Scientist: The target is a TetR family transcriptional regulator, and the site spans several helices and neighboring loops.

Its sequence is: MRESASTASSPSSSASAEPRLNRRQAAKVRTRQKVLDAARDLFAERGYEPATIRDIAKGAGMSTGAVFANFQDKAELFEAVLTEDMAGLAETMKNGAGDGSTRDRLVNALSAGYHGSIDQLPLFQAIVARSWFQPVAAETRQRAATRALTDVIAGILRDGVASGELKQDADVPLLTELTWDAYLSNYRRAAYDGWTVDQLADHVGRQVDALLAGARAR

The 63-residue starting minibinder is: PAAFDLSTFSEPTLEYIQYRLRRRKSKVLARIANGEDDPATRRELAHVEADEARVEEALRRKA

Backbone model:
Amino acid sequence: MRESASTASSPSSSASAEPRLNRRQAAKVRTRQKVLDAARDLFAERGYEPATIRDIAKGAGMSTGAVFANFQDKAELFEAVLTEDMAGLAETMKNGAGDGSTRDRLVNALSAGYHGSIDQLPLFQAIVARSWFQPVAAETRQRAATRALTDVIAGILRDGVASGELKQDADVPLLTELTWDAYLSNYRRAAYDGWTVDQLADHVGRQVDALLAGARAR
Amino acid sequence: PAAFDLSTFSEPTLEYIQYRLRRRKSKVLARIANGEDDPATRRELAHVEADEARVEEALRRKA
């Protein structure tokens, strides 16, 4: 004997929809993260140009169609990887600044950045290489993705102005740009001259000393 | 130049650096297992292991 039950008008249908949407949202987040993780590994290993959507899909255990369901093209995928990685690295740099003089906090933050990123040299080489060849919209998005790092630099310098360590008229935007350019260019030393993270940290410290020399209050 | 003093880093920063080093070590070991077993790759492994030991010491000192 079969018992029939009506479920068509039950409140559980609405409750089902809500938990089901949350499960769908969770599954979508996991799928996107799998693609990002595979792309991060491939960009870190090969850089931008040799990395292909097909290889990223293979590394994620997915079809290329599933990758394209989440990302329009390789550039968007690279920008998403940058946004996530730069946010994580910025937090590491900020936590690594510690206490002390503006000079020491800045050098400590940059040193934490090198220690936290040295396993991804091809990624940082790709940031530099692509900065010279992209459509305007893509360049704008890449710059926005790296702003998390320059904001840490600018924040430390602004604190130095507020505390009186740096001149009240110190050009924080320019000092930030110069510090970021020096920091980023030093990855070439690791890539081609075999520099260790200790050599990078020492060198960026000397660069910061040179950059801050004219900005210090008396 | 003297080695950078890792004790200036916070525990969360050291833990993040440790995580990155473990990933790098795993990838270098995989490359060796896949046939890339040459002096340059072995030097890379040695550098990662040395840095790993320094980070472990710095974390131990914060405990």
């Amino acid at each position: 004997m079969r018992e029939s039950a009506s479920t068509a008008s039950s409140p559980s249908s609405s409750a089902s929809a809500e938990p089901r949407l949350n499960r769908r949202q969770a599954a979508k987040v996991r799928t996107r993260q799998k693609v990002l993780d595979a792309a991060r590994d491939l960009f870190a290993e090969r850089g931008y140009e040799p990395a292909t959507i097909r290889d990223i899909a293979k590394g994620a255990g997915m079809s290329t169609g599933a990758v394209f369901a989440n990302f329009q093209d390789k550039a968007e995928l690279f920008e998403a990887v940058l946004t996530e990685d730069m946010a994580g690295l910025a937090e590491t740099m900020k936590n690594g600044a510690g206490d002390g003089s503006t000079r020491d906090r800045l050098v400590n933050a940059l040193s934490a950045g090198y220690h936290g990123s040295i396993d991804q040299l091809p990624l940082f080489q790709a940031i530099v290489a692509r900065s010279w060849f992209q459509p305007v919209a893509a360049e704008t998005r890449q710059r926005a993705a790296t702003r998390a790092l320059t904001d840490v630099i600018a924040g430390i310098l602004r604190d130095g102005v507020a505390s009186g360590e740096l001149k009240q008229d110190a050009d924080v935007p320019l000092l930030t740009e110069l510090t970021w350019d020096a920091y980023l260019s030093n990855y070439r030393r690791a890539a081609y001259d075999g520099w260790t993270v200790d050599q990078l940290a020492d060198h960026v410290g000397r660069q910061v000393d040179a950059l801050l020399a004219g900005a210090r209050a008396r | 130049p003297a080695a950078f003093d890792l004790s200036t880093f916070s525990e969360p920063t050291l833990e993040y650096i440790q995580y990155r080093l473990r990933r790098r070590k795993s990838k270098v070991l995989a490359r060796i297992a896949n046939g890339e077993d040459d002096p340059a790759t072995r030097r890379e492994l040695a550098h990662v292991e040395a840095d790993e030991a320094r980070v472990e010491e710095a974390l131990r000192r914060k405990a």

Colleague: All structures and binding changes here are computed predictions, not experimental observations.

Scientist: The first round makes the binder loop replacements A3R+F9Y. Would you keep them or drop them?

Colleague: The starting design has no reliable placement, so its contacts are unknown. Predicted binding hardly shifts, and the variant is equally unsettled. The starting design stays.

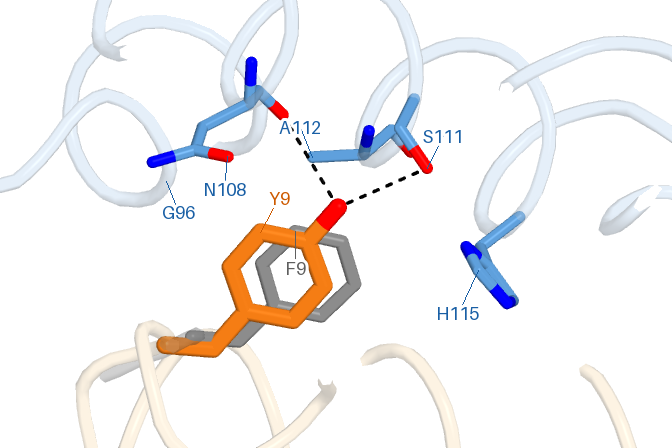
F9Y near target Asn108 and Ala112, with the old side chain gray, the new one orange and target residues blue. Only one of the repeated predictions is pictured each time, with dashes for its possible hydrogen bonds; the description keeps to bonds found in a majority of the models.

Scientist: Does H47Y+D51S, in that unplaced binder's second helix, give the target a stronger partner?

Colleague: Yes, a far stronger one in the model, and it becomes the best design so far. Tyr47 lies against target Ile118, Thr196 and Val197 and hydrogen-bonds to Asp198, including its backbone. Ser51 makes no lasting contact. Tyrosine's ring and hydroxyl plausibly suit this partly polar patch, though either replacement could contribute.

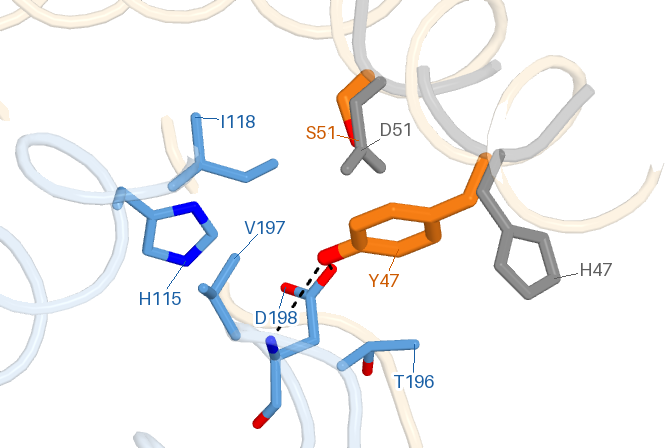
H47Y+D51S with target Ile118, Thr196, Val197 and Asp198.

Scientist: Binder Phe4, in the loop, touches target Asn108 and Ser111, while Val48 has no regular contact. Would F4K+V48I lose grip?

Colleague: Yes, its predicted grip loosens. Lys4 retains Ser111 and a backbone hydrogen bond to target Asp198 but loses Asn108. Binder Leu21 and Tyr47 also lose target Ile118 and Val197, respectively. The ring may help seat the binder.

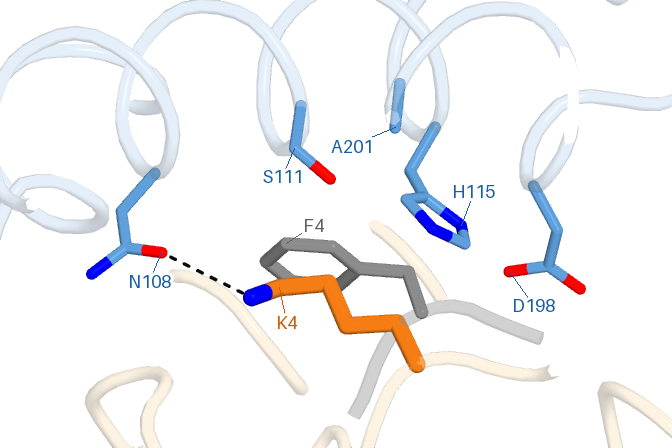
F4K beside target Asn108, Ser111 and Asp198.

Scientist: In the binder's first helix, Thr13 hydrogen-bonds to the backbone of target Thr92 and Gly96, and Leu21 meets target Ile118. Keep T13H+L21I or drop it?

Colleague: Drop it; predicted binding suffers badly. No dependable arrangement emerges. Histidine may be too bulky so near the target backbone, although isoleucine's branching could also matter.

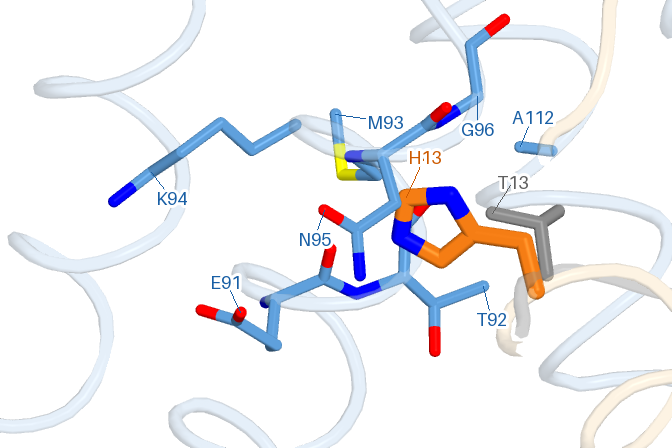
T13H overlaid on the earlier pose, near target Thr92 and Gly96.

Scientist: Binder loop residues Pro1 and Thr8 only graze target Asp202 and Asn108, respectively. Does P1H+T8V make a stronger partner?

Colleague: Yes, it is predicted to, and both replacements carry forward. His1 and Val8 graze the same residues, so the contacts don't explain the gain.

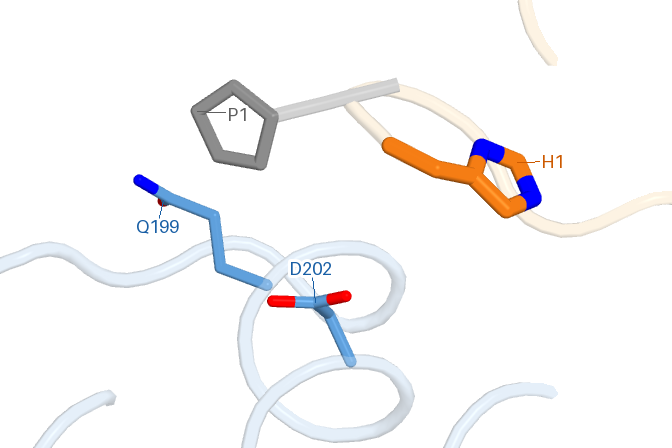
P1H near target Gln199 and Asp202.

Scientist: In the binder's loop, Leu6 touches target His115, and Phe9 covers target Gly96, Asn108, Ser111 and Ala112. Would L6F+F9K loosen the grip?

Colleague: Yes, greatly, according to the model, which can no longer place the binder reliably. A flexible, charged lysine probably covers that patch poorly, but this round doesn't separate the replacements.

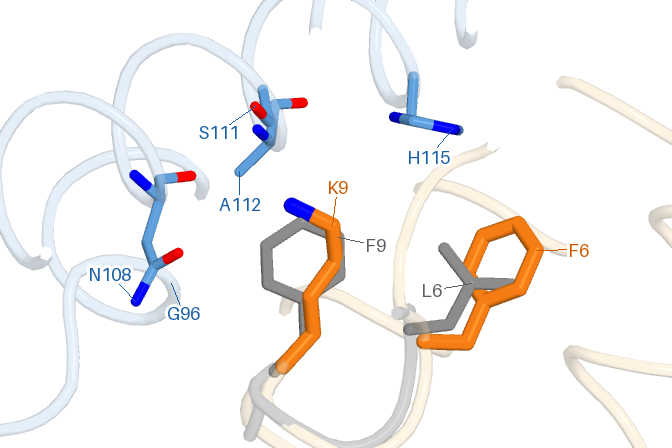
L6F+F9K overlaid on the earlier pose, near target Gly96, Ala112 and His115.

Scientist: F9Y+K27R changes that same Phe9, plus first-helix Lys27, which hydrogen-bonds to target Asp119's backbone. Would you keep it?

Colleague: No; computed binding is far worse. Arg27 preserves its bond, and Tyr9 gains hydrogen bonds to the backbone of target Asn108 and Ala112 while losing Ser111. Binder Val8 and Arg20 gain contacts, but Ser10 and Thr13 lose their hydrogen bonds to the target. Accommodating the hydroxyl may shift the binder, a cost the first round, lacking a settled interface, might not reveal.

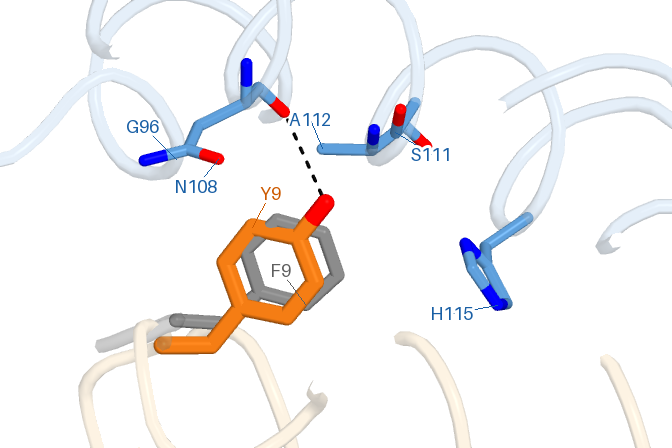
F9Y among target Gly96, Asn108, Ser111 and Ala112.

Scientist: T13V+R61A removes binder Thr13's hydroxyl beside target Thr92 and Gly96, and an arginine without lasting contacts. Is that a stronger partner?

Colleague: Yes, by prediction, making it the best design so far. Val13 rests against target Asn95 and Gly96, while the hydrogen bonds from binder positions 10 and 13 disappear. A compact shape may matter more here than hydrogen bonding, though Ala61 could also help by favoring its helix.

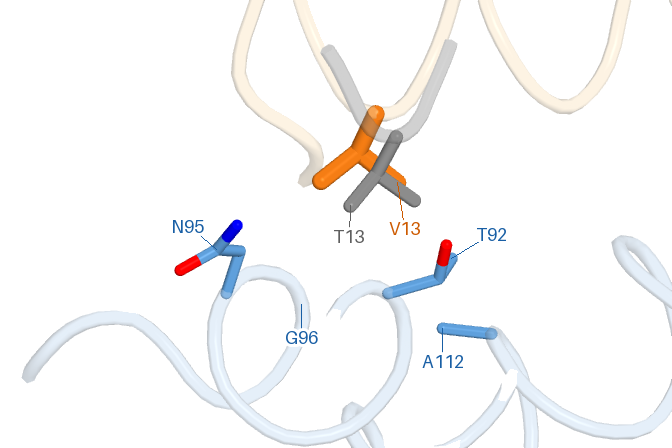
T13V beside target Thr92, Asn95 and Gly96.

Scientist: Binder Phe9 still covers its patch, and first-helix Ile17 leans on target His115. Would F9Q+I17T lose grip?

Colleague: Yes, its modelled grip weakens sharply, leaving no trustworthy pose. Both replacements put polar groups where hydrophobic side chains sat, which probably undermines the packing.

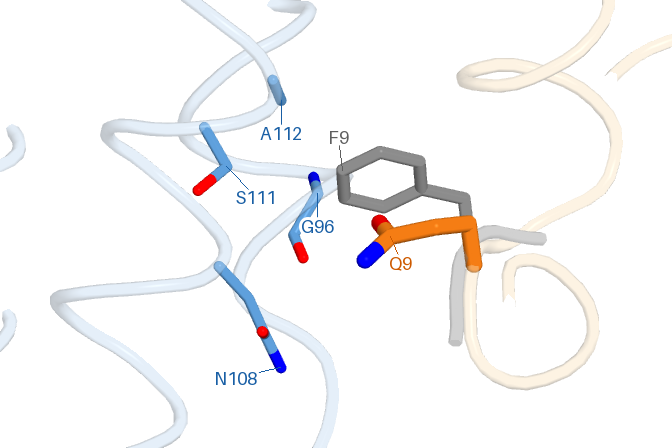
F9Q overlaid on the earlier pose, near target Gly96 and Ala112.

Scientist: Binder Leu6 touches target His115, while Ser10, also in the loop, now lacks a steady partner. Keep L6F+S10P or drop it?

Colleague: Keep it; predicted binding improves, so both carry forward. Phe6 stays against His115, Pro10 meets target Asn95, and binder Val13 gains target Thr92. An aromatic ring may suit the histidine, and proline may stiffen the loop. This also points toward F9K as the trouble in L6F+F9K.

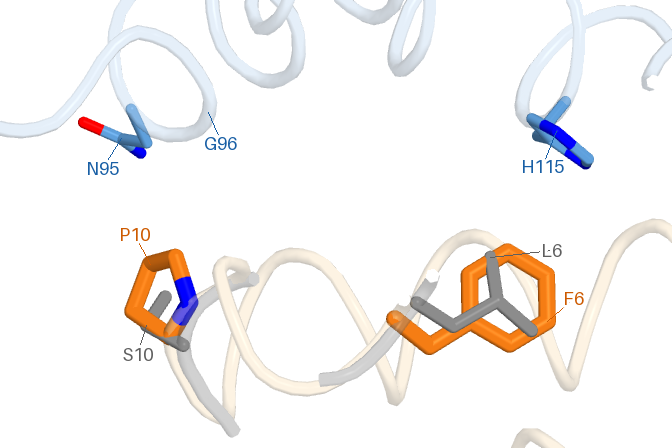
L6F+S10P with target Asn95, Gly96 and His115.

Scientist: Binder Phe6 and Ile17 both contact target His115. Does F6T+I17L offer a stronger partner?

Colleague: No, a much weaker one is predicted, with no convincing placement. Threonine may be too small and polar to cover His115 as leucine or phenylalanine does, and Leu17's different branching may add to the loss.

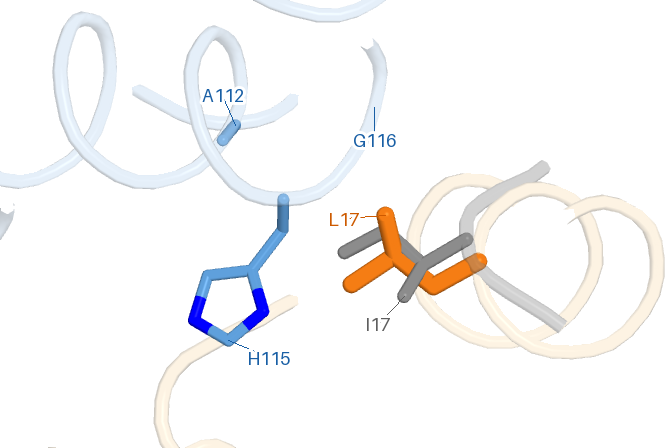
I17L near target Ala112, His115 and Gly116.

Scientist: Binder Tyr16, in the first helix, lies on target Thr92 and Gly116, while Tyr47 engages target Thr196, Val197 and Asp198. Would Y16T+Y47T lose its hold?

Colleague: Its predicted hold loosens greatly. Thr16 merely brushes Thr92, and Thr47 retains only Thr196. Binder Phe4 gains target His115 but loses Asn108 and its bond to Asp198, and binder Val13 leaves Thr92. Threonine offers a hydroxyl but apparently lacks the necessary reach.

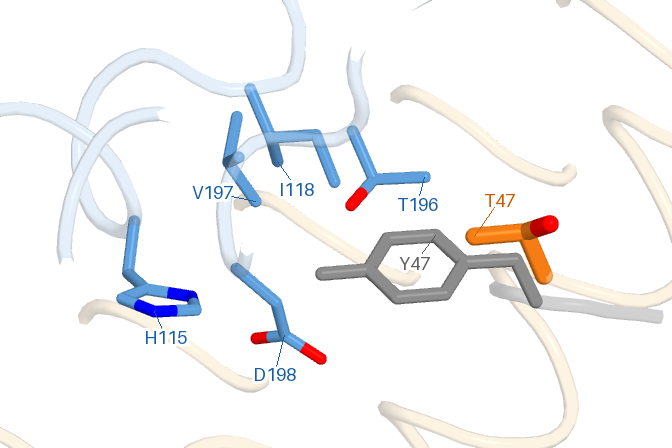
Y47T beside target Thr196, Val197 and Asp198.

Scientist: In the binder's first helix, Tyr19 has no consistent contact, whereas Arg20 touches target Gly116 and forms a salt bridge with Asp119. Is Y19D+R20F worth keeping?

Colleague: Drop it; computed binding falls steeply, and the pose becomes uncertain. Removing a positive charge and adding a negative one probably disfavors the approach to acidic Asp119.

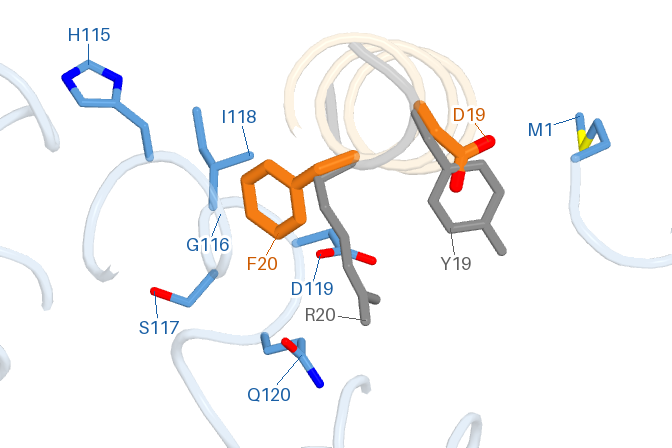
Y19D+R20F overlaid on the earlier pose, near target Gly116 and Asp119.

Scientist: F9N+Y16T removes the binder's rings over target Ala112 and Thr92. Does the target get a stronger partner?

Colleague: No, a far weaker one in the prediction, without a dependable pose. Small polar side chains likely leave both patches poorly covered.

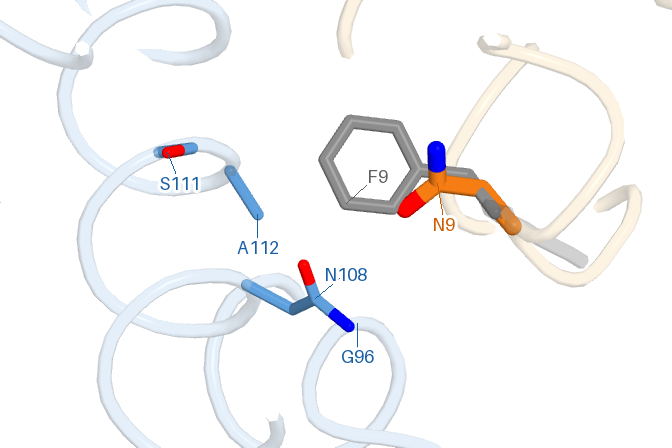
F9N overlaid on the earlier pose, near target Asn108 and Ala112.

Scientist: Binder Phe4 rests on target Asn108 and Ser111, and second-helix Arg54 forms a salt bridge with target Asp198. Would F4M+R54K lose grip?

Colleague: Yes, a large loss is expected, and the binder's position becomes unclear. Methionine stays hydrophobic and lysine stays positive, so the ring's shape or arginine's broader charged group may matter.

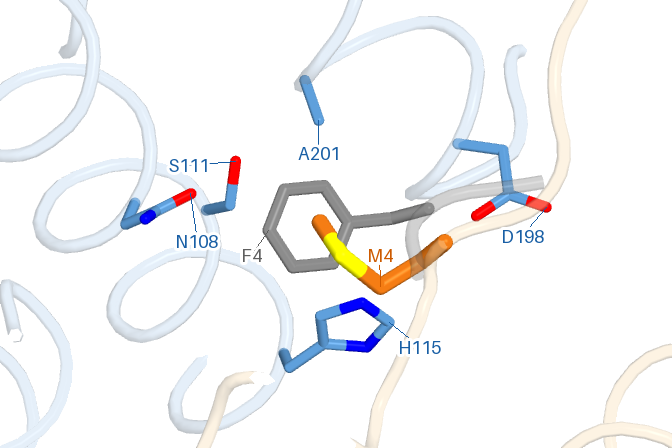
F4M near target Asn108, Ser111 and Asp198.

Scientist: Binder Val8 only skims target Asn108, and first-helix Ser26 has no persistent contact. Keep V8L+S26I or drop it?

Colleague: Either way; predicted binding is about the same, so the best design so far stays. Leu8 still skims Asn108 and Ile26 finds no steady partner, though binder Phe9 loses Asn108. Both replaced positions seem peripheral.

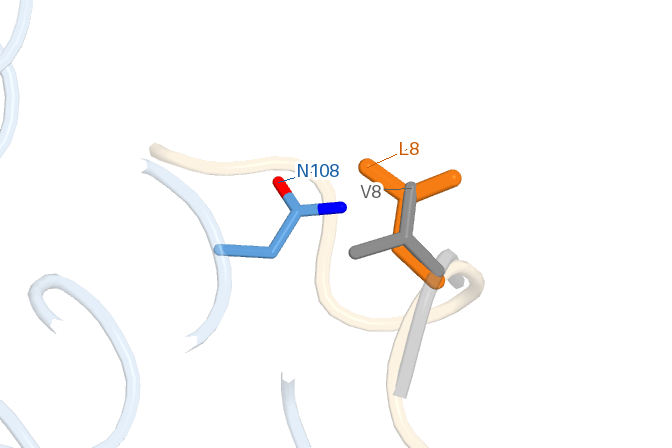
V8L beside target Asn108.

Scientist: Which design is best overall?

Colleague: The one carrying P1H+L6F+T8V+S10P+T13V+H47Y+D51S+R61A. It is predicted to bind far better than the start, with a confidently modelled interface.

Its sequence is: HAAFDFSVFPEPVLEYIQYRLRRRKSKVLARIANGEDDPATRRELAYVEASEARVEEALRAKA

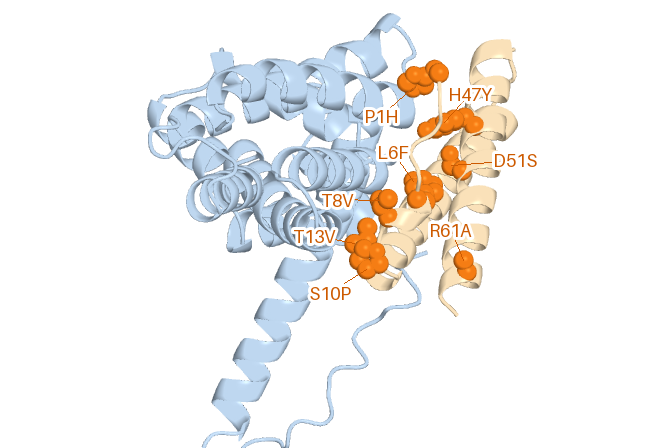
The final complex, with the target pale blue, the binder pale orange and side chains differing from the start as orange spheres.

Scientist: What does this target want from a binder?

Colleague: The predictions favor an aromatic loop: Phe4 against target Asn108 and Ser111, Phe6 against His115, and Phe9 over Gly96 and Ala112, with Pro10 beside Asn95. In the binder's first helix, they favor compact Val13, large Tyr16, and hydrophobic Ile17 and Leu21, the latter two meeting target His115 and Ile118.

Positive side chains complement the target's acidic residues. Binder Arg20 and Arg23 pair with target Asp119, Arg23 also with target Asp41, and Arg54 with target Asp198. Binder Tyr47 adds both packing and hydrogen bonds around Asp198.

The predictions disfavor shrinking those aromatic residues, adding polarity at binder position 9, crowding position 13, or giving up the salt-bridging arginines. Because the replacements come in pairs, each single-position preference remains an inference.